# Shaping a nanobody against a Syntrophomonas protein

The target is a putative Se/S carrier protein-like domain-containing protein from Syntrophomonas, possibly just one domain of it.

Target sequence: MSNELLRSNNYALLTFASTSHALKAEKLLKSRQADFLVIPTLREISTSCGLSIKIAPANLLDYYNYLSGNKVLIEGTYQVAKEGKKNRVEQIQV

Starting nanobody: QVQLQESGGGLVQAGGSLRVSCAASGRIIEIYVMAWFRQAPGKEREFLAAMDSDGTTNYGDSVRGRFTISRDYAKNSVDLQLDGLRPEDTAVYYCAALISYRDGGKRVPRIYWGQGTQVTVSS

Predicted starting complex, target first:
């Protein structure tokens, strides 16, 4: 489960308004046994909080809806693809 | 620029089946994920199923084993086959998708929502 996500070159990334919101997101996702990783926010992203949540693309819409509905302040949502030695990072408009 | 349109909703008796469909149209570069949600009056919007561009699927716990998502990549559409329907499945069913389009030479990924299709299951 998380091992496949750890190795993924194609994923979604959620950033948060504060560490408090990132921790709330982690707790909520754990409570429903979601498949996610907490990682340092990528250097390519300007952010208020250095913690991000990495998820598989197939889960993005589910998890985004769930966190938003539970009042987590998501700062940004990104599609990330590893292209050679660089990441292509595109902000998703919500 | 991009629109999602659901269809296939209606009235069906308990134990019956129904197929809802969602088509994406407009200036589309890539569809990364298509998904189905539902919302009954007074309840929170509930995730049902999703499929990404690789064919990877995920299902909500309440519908696993009863609902099946499929995509037609040529038609930019996603279907949800609803089997074993119960009155509790009565809701508006919404399509959602992560789709990129080109705007002024720029690739822009965005989450889109359809307007919904009503499914009513009578006892």

The site has a helical part, from target P57 to N65, and a strand surface around target Q79 and E90 that leads into the tail, I92 to V94. Initially, the nanobody's framework and all three binding loops (CDRs) touch the helical part. CDR1 also reaches target Q79, while CDR3 runs along the tail.

Everything said here about binding, structures and outcomes alike, is computed rather than measured. Numbering is sequential along each chain, and residues belong to the binder unless marked as the target's. Each mutant is compared with its parent sequence, the best design so far.

## CDR3 and the target's tail

Q: True or false: with P109K+R110K, the nanobody is predicted to bind less well than the parent sequence.

A: True, far less well. In the parent, P109 rests against target E90 and I92 and shares a backbone hydrogen bond with target Q93, which R110 also touches. The mutant cannot be placed reliably. A charge beside hydrophobic target I92 may be unwelcome, though this mutant cannot separate the two changes.

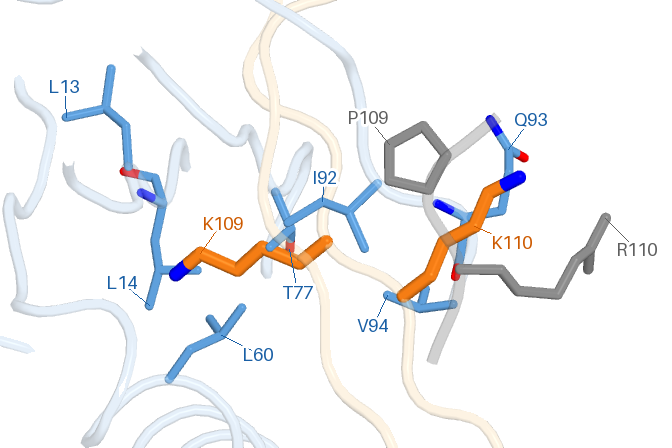
P109K+R110K overlaid on the parent's pose near target I92, Q93 and V94, with old side chains gray, new ones orange and target residues blue. The close-ups each come from a single predicted structure, whose polar contacts are dashed; the description keeps to bonds found in a majority of the models.

Q: Does A96L+R110L favour binding or disfavour it?

A: It strongly disfavours predicted binding. L96 presses on target L61, which alanine only grazes, while L110 lets go of target Q93. New contacts form, including a salt bridge from E30 to target R88, but V33 and A35 lose target L61, and F37 loses target N65. Bulk at 96 may displace these neighbours.

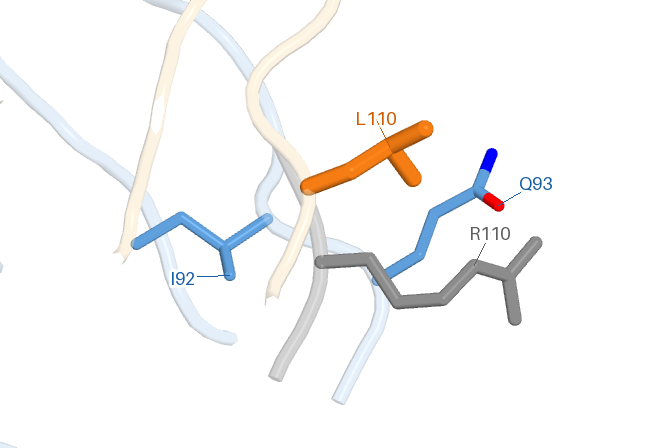
R110L beside target I92 and Q93.

Q: Might N58Q+L98M+R110S+I111Y be expected to bind more poorly?

A: Yes, much poorer binding is expected. In the parent, N58 hydrogen-bonds to target N59, the other three line the tail, and I111 also reaches target L61. The mutant has no dependable pose to show which change does the damage.

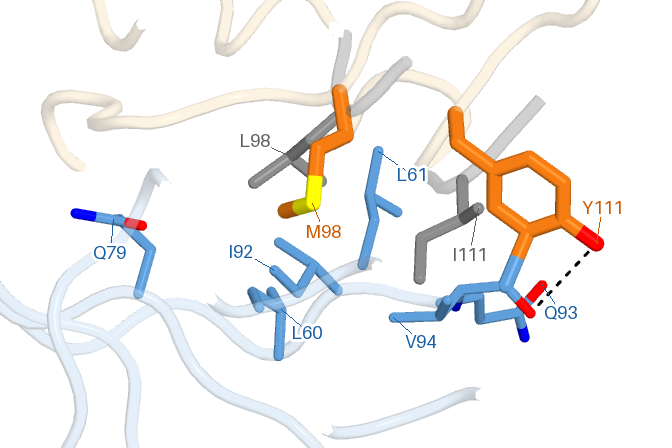
I111Y+L98M near target L61, I92 and V94.

## CDR1 and its neighbouring loops

Q: I need a binder at least as good as the parent sequence. Does V33I+T56S clear that bar?

A: No, it is predicted to fall far short. V33 lies against target L61, whereas T56 has no lasting contact. Both changes are chemically mild, yet the mutant's placement becomes uncertain. The contacts do not explain so large a drop.

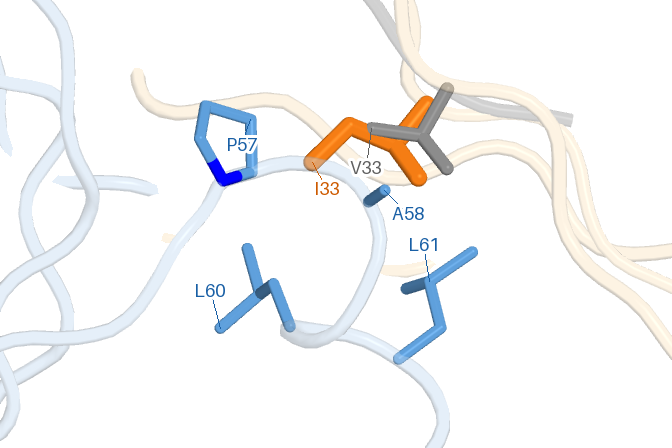
V33I overlaid on the parent's pose near target P57, A58 and L61.

Q: Is Y32N+D52Y+L98Y+R107N predicted to be the better binder here?

A: No, it is predicted far worse, with no trustworthy pose. The parent's Y32, D52 and L98 meet target Q79, A58 and I92 respectively, and R107 brushes target E90. Two new aromatic rings may crowd the interface, but no single cause is established.

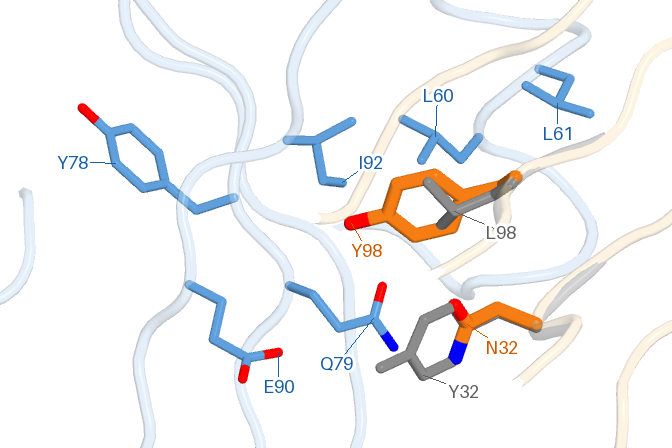
L98Y+Y32N overlaid on the parent's pose near target L61, Q79 and I92.

Q: Good or bad for binding: Y32L+P109L+R110K+I111V?

A: Good, by prediction, and this mutant becomes the parent sequence. L32 and K110 keep the contacts with target Q79 and Q93 respectively. L109 trades target E90 for Q79 while holding target I92. The smaller V111 gives up target I92 but retains target L61 and V94, and V33 loses target L61.

Both 109 and 111 still hydrogen-bond to target Q93 through the backbone, a pairing that can survive side-chain changes. The new hydrophobic side chains may fit better around it, although the credit belongs to the set.

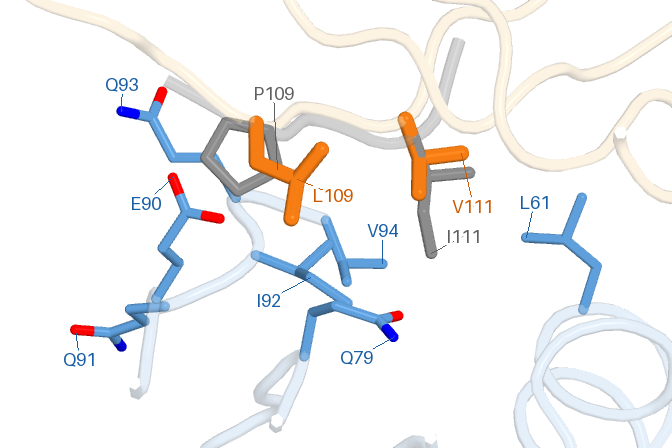
P109L+I111V among target L61, Q79, I92, Q93 and V94.

## Over the target's helix and strands

Q: True or false: with V33F+A96Y, predicted binding no longer matches that of the parent sequence.

A: True, it is far weaker. V33 touches target P57, and A96 skims target L61. Both new rings reach target P57 and A58, and Y96 also meets target L61 and hydrogen-bonds to the backbone of target P57. However, the pose shifts: A35 and F37 lose target L61, and F37 loses target N65. The added contacts seem to cost the original fit.

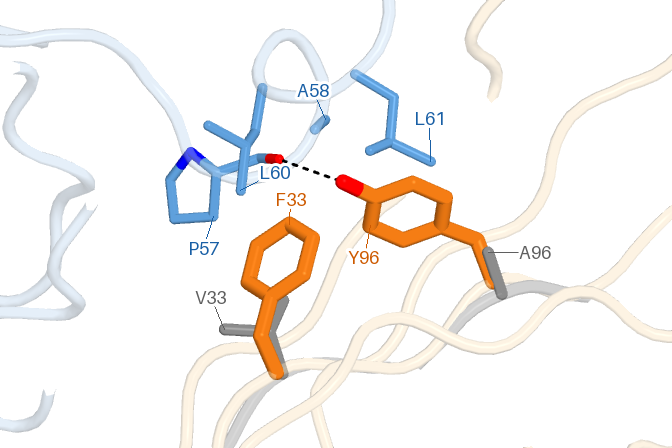
A96Y+V33F near target P57, A58 and L61, with the parent overlaid on the new pose.

Q: Does E30R+L98P favour binding or disfavour it?

A: It favours predicted binding, and both changes join the parent sequence. E30 has no regular partner, whereas R30 forms a salt bridge with target E90, despite lying near the positive target R88. P98 exchanges leucine's packing on target I92 for faint contact with target L60, L61 and I92. The salt bridge may help, as may proline's stiffening of CDR3, but neither is tested alone.

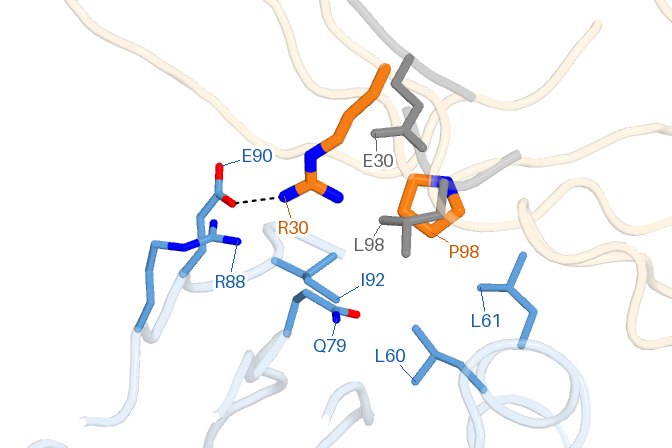
L98P+E30R near target L61, R88, E90 and I92.

## Across the three binding loops

Q: Might V33I+T57F+A96L+L109S be expected to bind more poorly?

A: Yes, it should bind far more poorly, and no reliable pose emerges. V33 and A96 face target P57 and L61, T57 has no stable contact, and L109 covers target I92. Crowding at the helix and a small polar serine at the tail are both plausible costs.

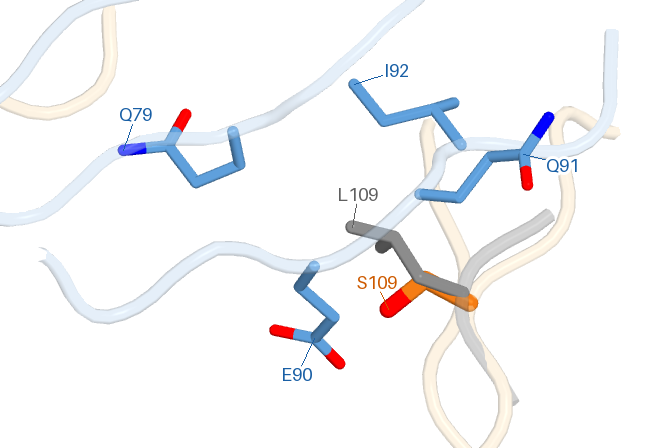
L109S overlaid on the parent's pose near target Q79, E90 and I92.

Q: I need to at least match the parent sequence. Does V33A+D52S+L109P+V111I manage that?

A: No, its predicted binding is much worse. A33 only grazes target P57, S52 loses it, and T56 loses target A58. P109 and I111 regain their starting contacts with target E90 and I92 respectively, without rescuing the design. Thinner coverage of the helix may matter.

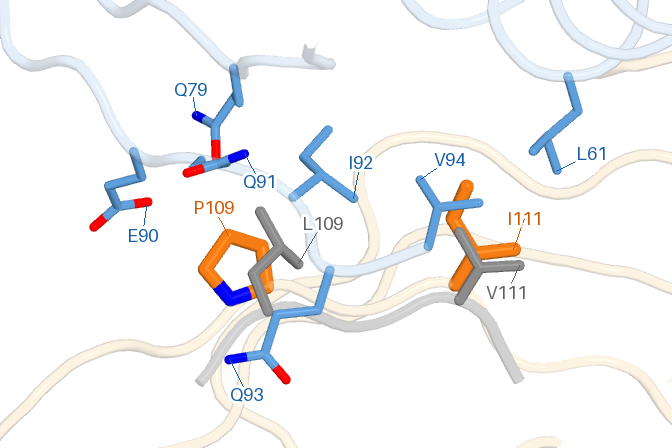
V111I+L109P beside target L61, E90, I92 and Q93.

Q: Is Y101F+V108I predicted to be the better binder here?

A: No, it is predicted comparable, so the parent sequence stays. Neither aromatic residue at 101 steadily engages the target, and either side chain at 108 merely brushes target Q93. Mild changes at the rim apparently matter little.

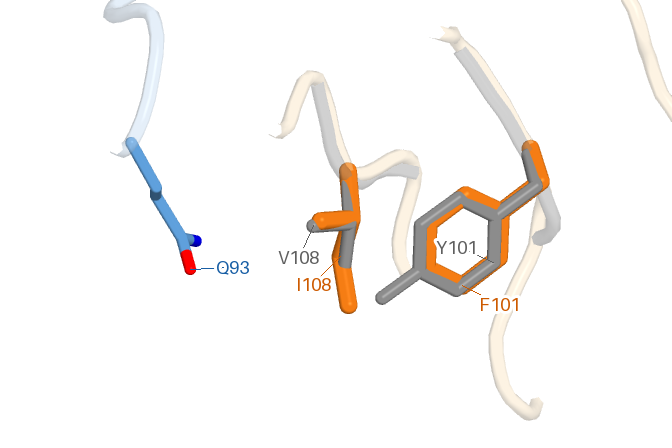
V108I+Y101F with target Q93.

Q: Good or bad for binding: I29L+L32Y+T56S+V111I?

A: Bad, according to the prediction. Position 29 remains without a partner. Y32 adds a hydrogen bond to target E90 and I111 adds contact with target I92, but S56 loosens from target A58 and R30 loses its salt bridge. Tyrosine may compete with R30 for target E90.

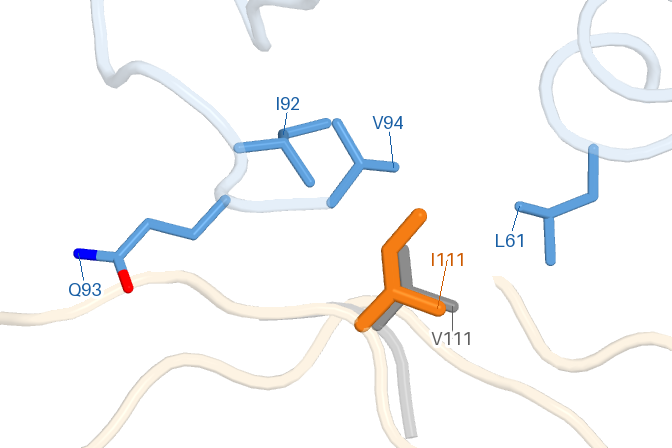
V111I among target L61, I92, Q93 and V94.

## Around target L61 and the rim

Q: True or false: with V33I+A35F+A96F+K110N, the nanobody is expected to bind less well than the parent sequence.

A: True, and by a wide margin. In the parent, V33 meets target P57, the two alanines face target L61, and K110 lies along target Q93. The mutant finds no convincing placement, perhaps because the phenylalanines fill the space that target L61 needs.

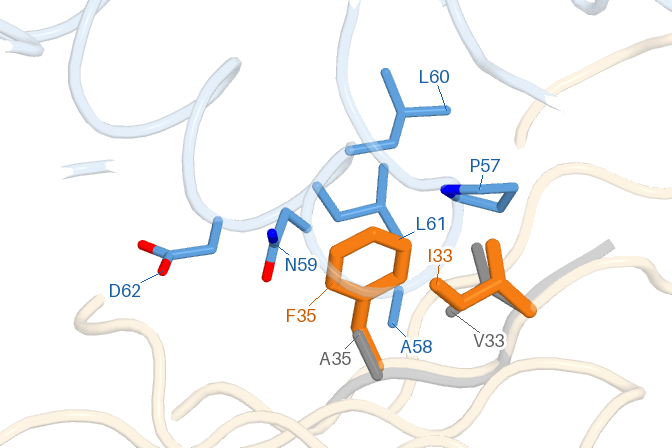
A35F+V33I overlaid on the parent's pose near target P57, A58 and L61.

Q: Does D54G+V108I favour binding or disfavour it?

A: Neither, the prediction suggests, and the parent sequence is kept. Glycine removes a faint contact with target N10, while I108, like valine, hardly reaches target Q93. Both contacts look peripheral.

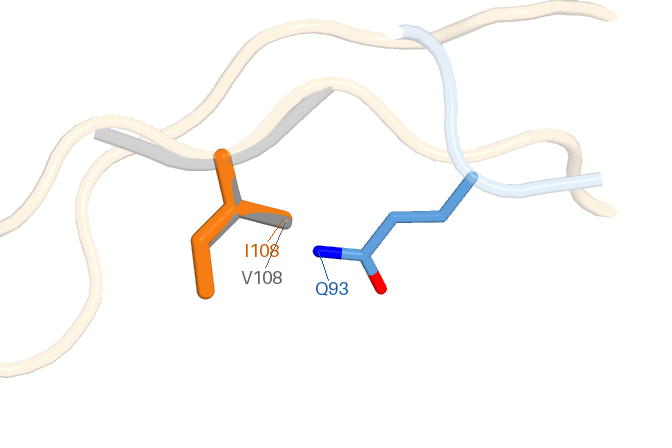
V108I beside target Q93.

Q: Might R30N+L32V+A35L+V108H be expected to bind more poorly?

A: Yes, far poorer binding is expected, and the pose is uncertain. Neutral asparagine cannot replace the salt bridge to target E90, valine shortens the side chain meeting target Q79, and leucine adds bulk against target L61. Any of these could contribute. The parent's V108 only skims target Q93.

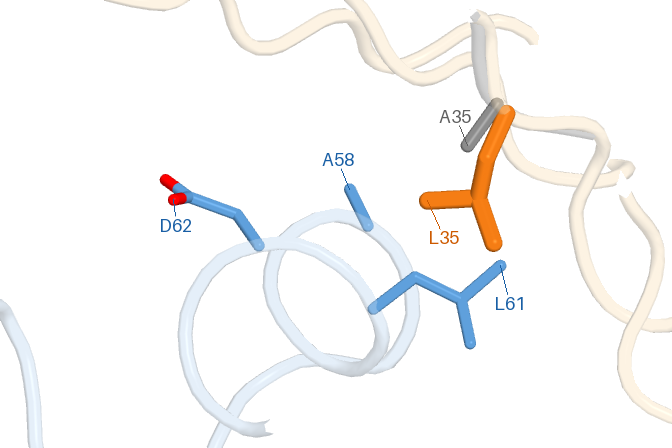
A35L overlaid on the parent's pose near target A58, L61 and D62.

Q: I need a binder no worse than the parent sequence. Does R30E+S100A+L109T+V111I qualify?

A: No, it is predicted to fall short. E30 loses the salt bridge to target E90, and A100 loses a slight touch there. T109 gains a hydrogen bond to that same residue and I111 reaches target I92, with the backbone pairing intact. These gains may not repay the lost charge attraction.

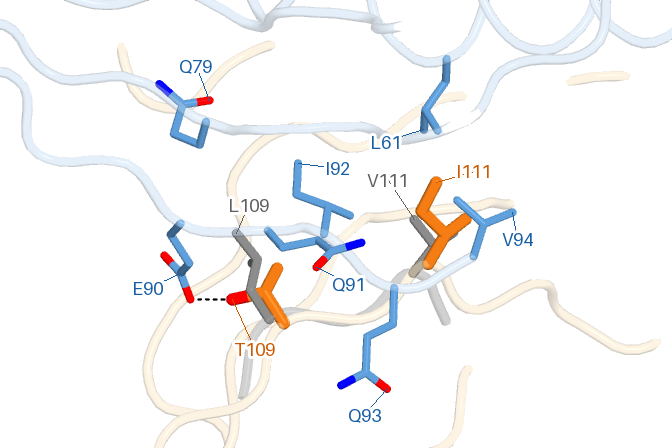
V111I+L109T near target L61, E90, I92 and Q93.

## The whole interface

The best design carries E30R+Y32L+L98P+P109L+R110K+I111V. It is predicted to bind far better than the starting nanobody, with a confidently modelled interface.

Final sequence: QVQLQESGGGLVQAGGSLRVSCAASGRIIRILVMAWFRQAPGKEREFLAAMDSDGTTNYGDSVRGRFTISRDYAKNSVDLQLDGLRPEDTAVYYCAAPISYRDGGKRVLKVYWGQGTQVTVSS

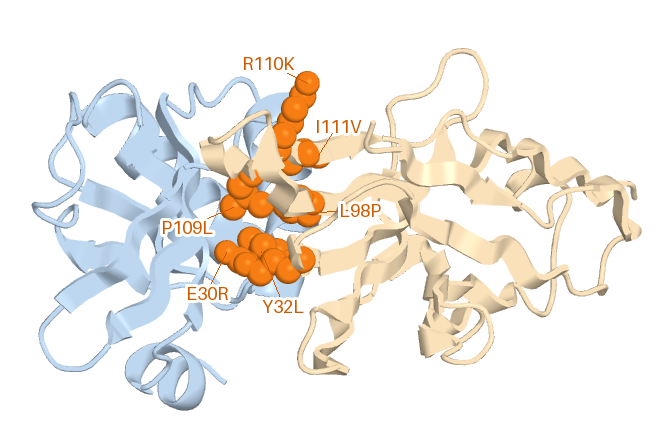
The final complex, with the target pale blue, the binder pale orange and side chains that differ from the start as orange spheres.

What does this target want? Because the changes come in groups, preferences at single positions remain inferences. Along the tail, the predictions favour leucine at 109 against target I92 and valine at 111 against target L61 and V94, both paired with the backbone of target Q93. Between them, K110 supplies a long side chain. Near the strands, they favour a positive residue at 30 for target E90 and leucine at 32 for target Q79, accompanied by proline at 98.

At the helix, they favour small alanines at 35 and 96, leaving room for target L61, with V33, D52 and T56 covering target P57 and A58. Aromatic F37 and F47 add packing and R45 hydrogen-bonds to target N65, though none of these three is varied. Polar N58 bonds to target N59 and D62.

The predictions argue against enlarging 33, 35 or 96, trimming 33 and 52 together, making 109 polar, or giving up the salt bridge from 30. Every mutant that does so fares worse, even when it gains other contacts.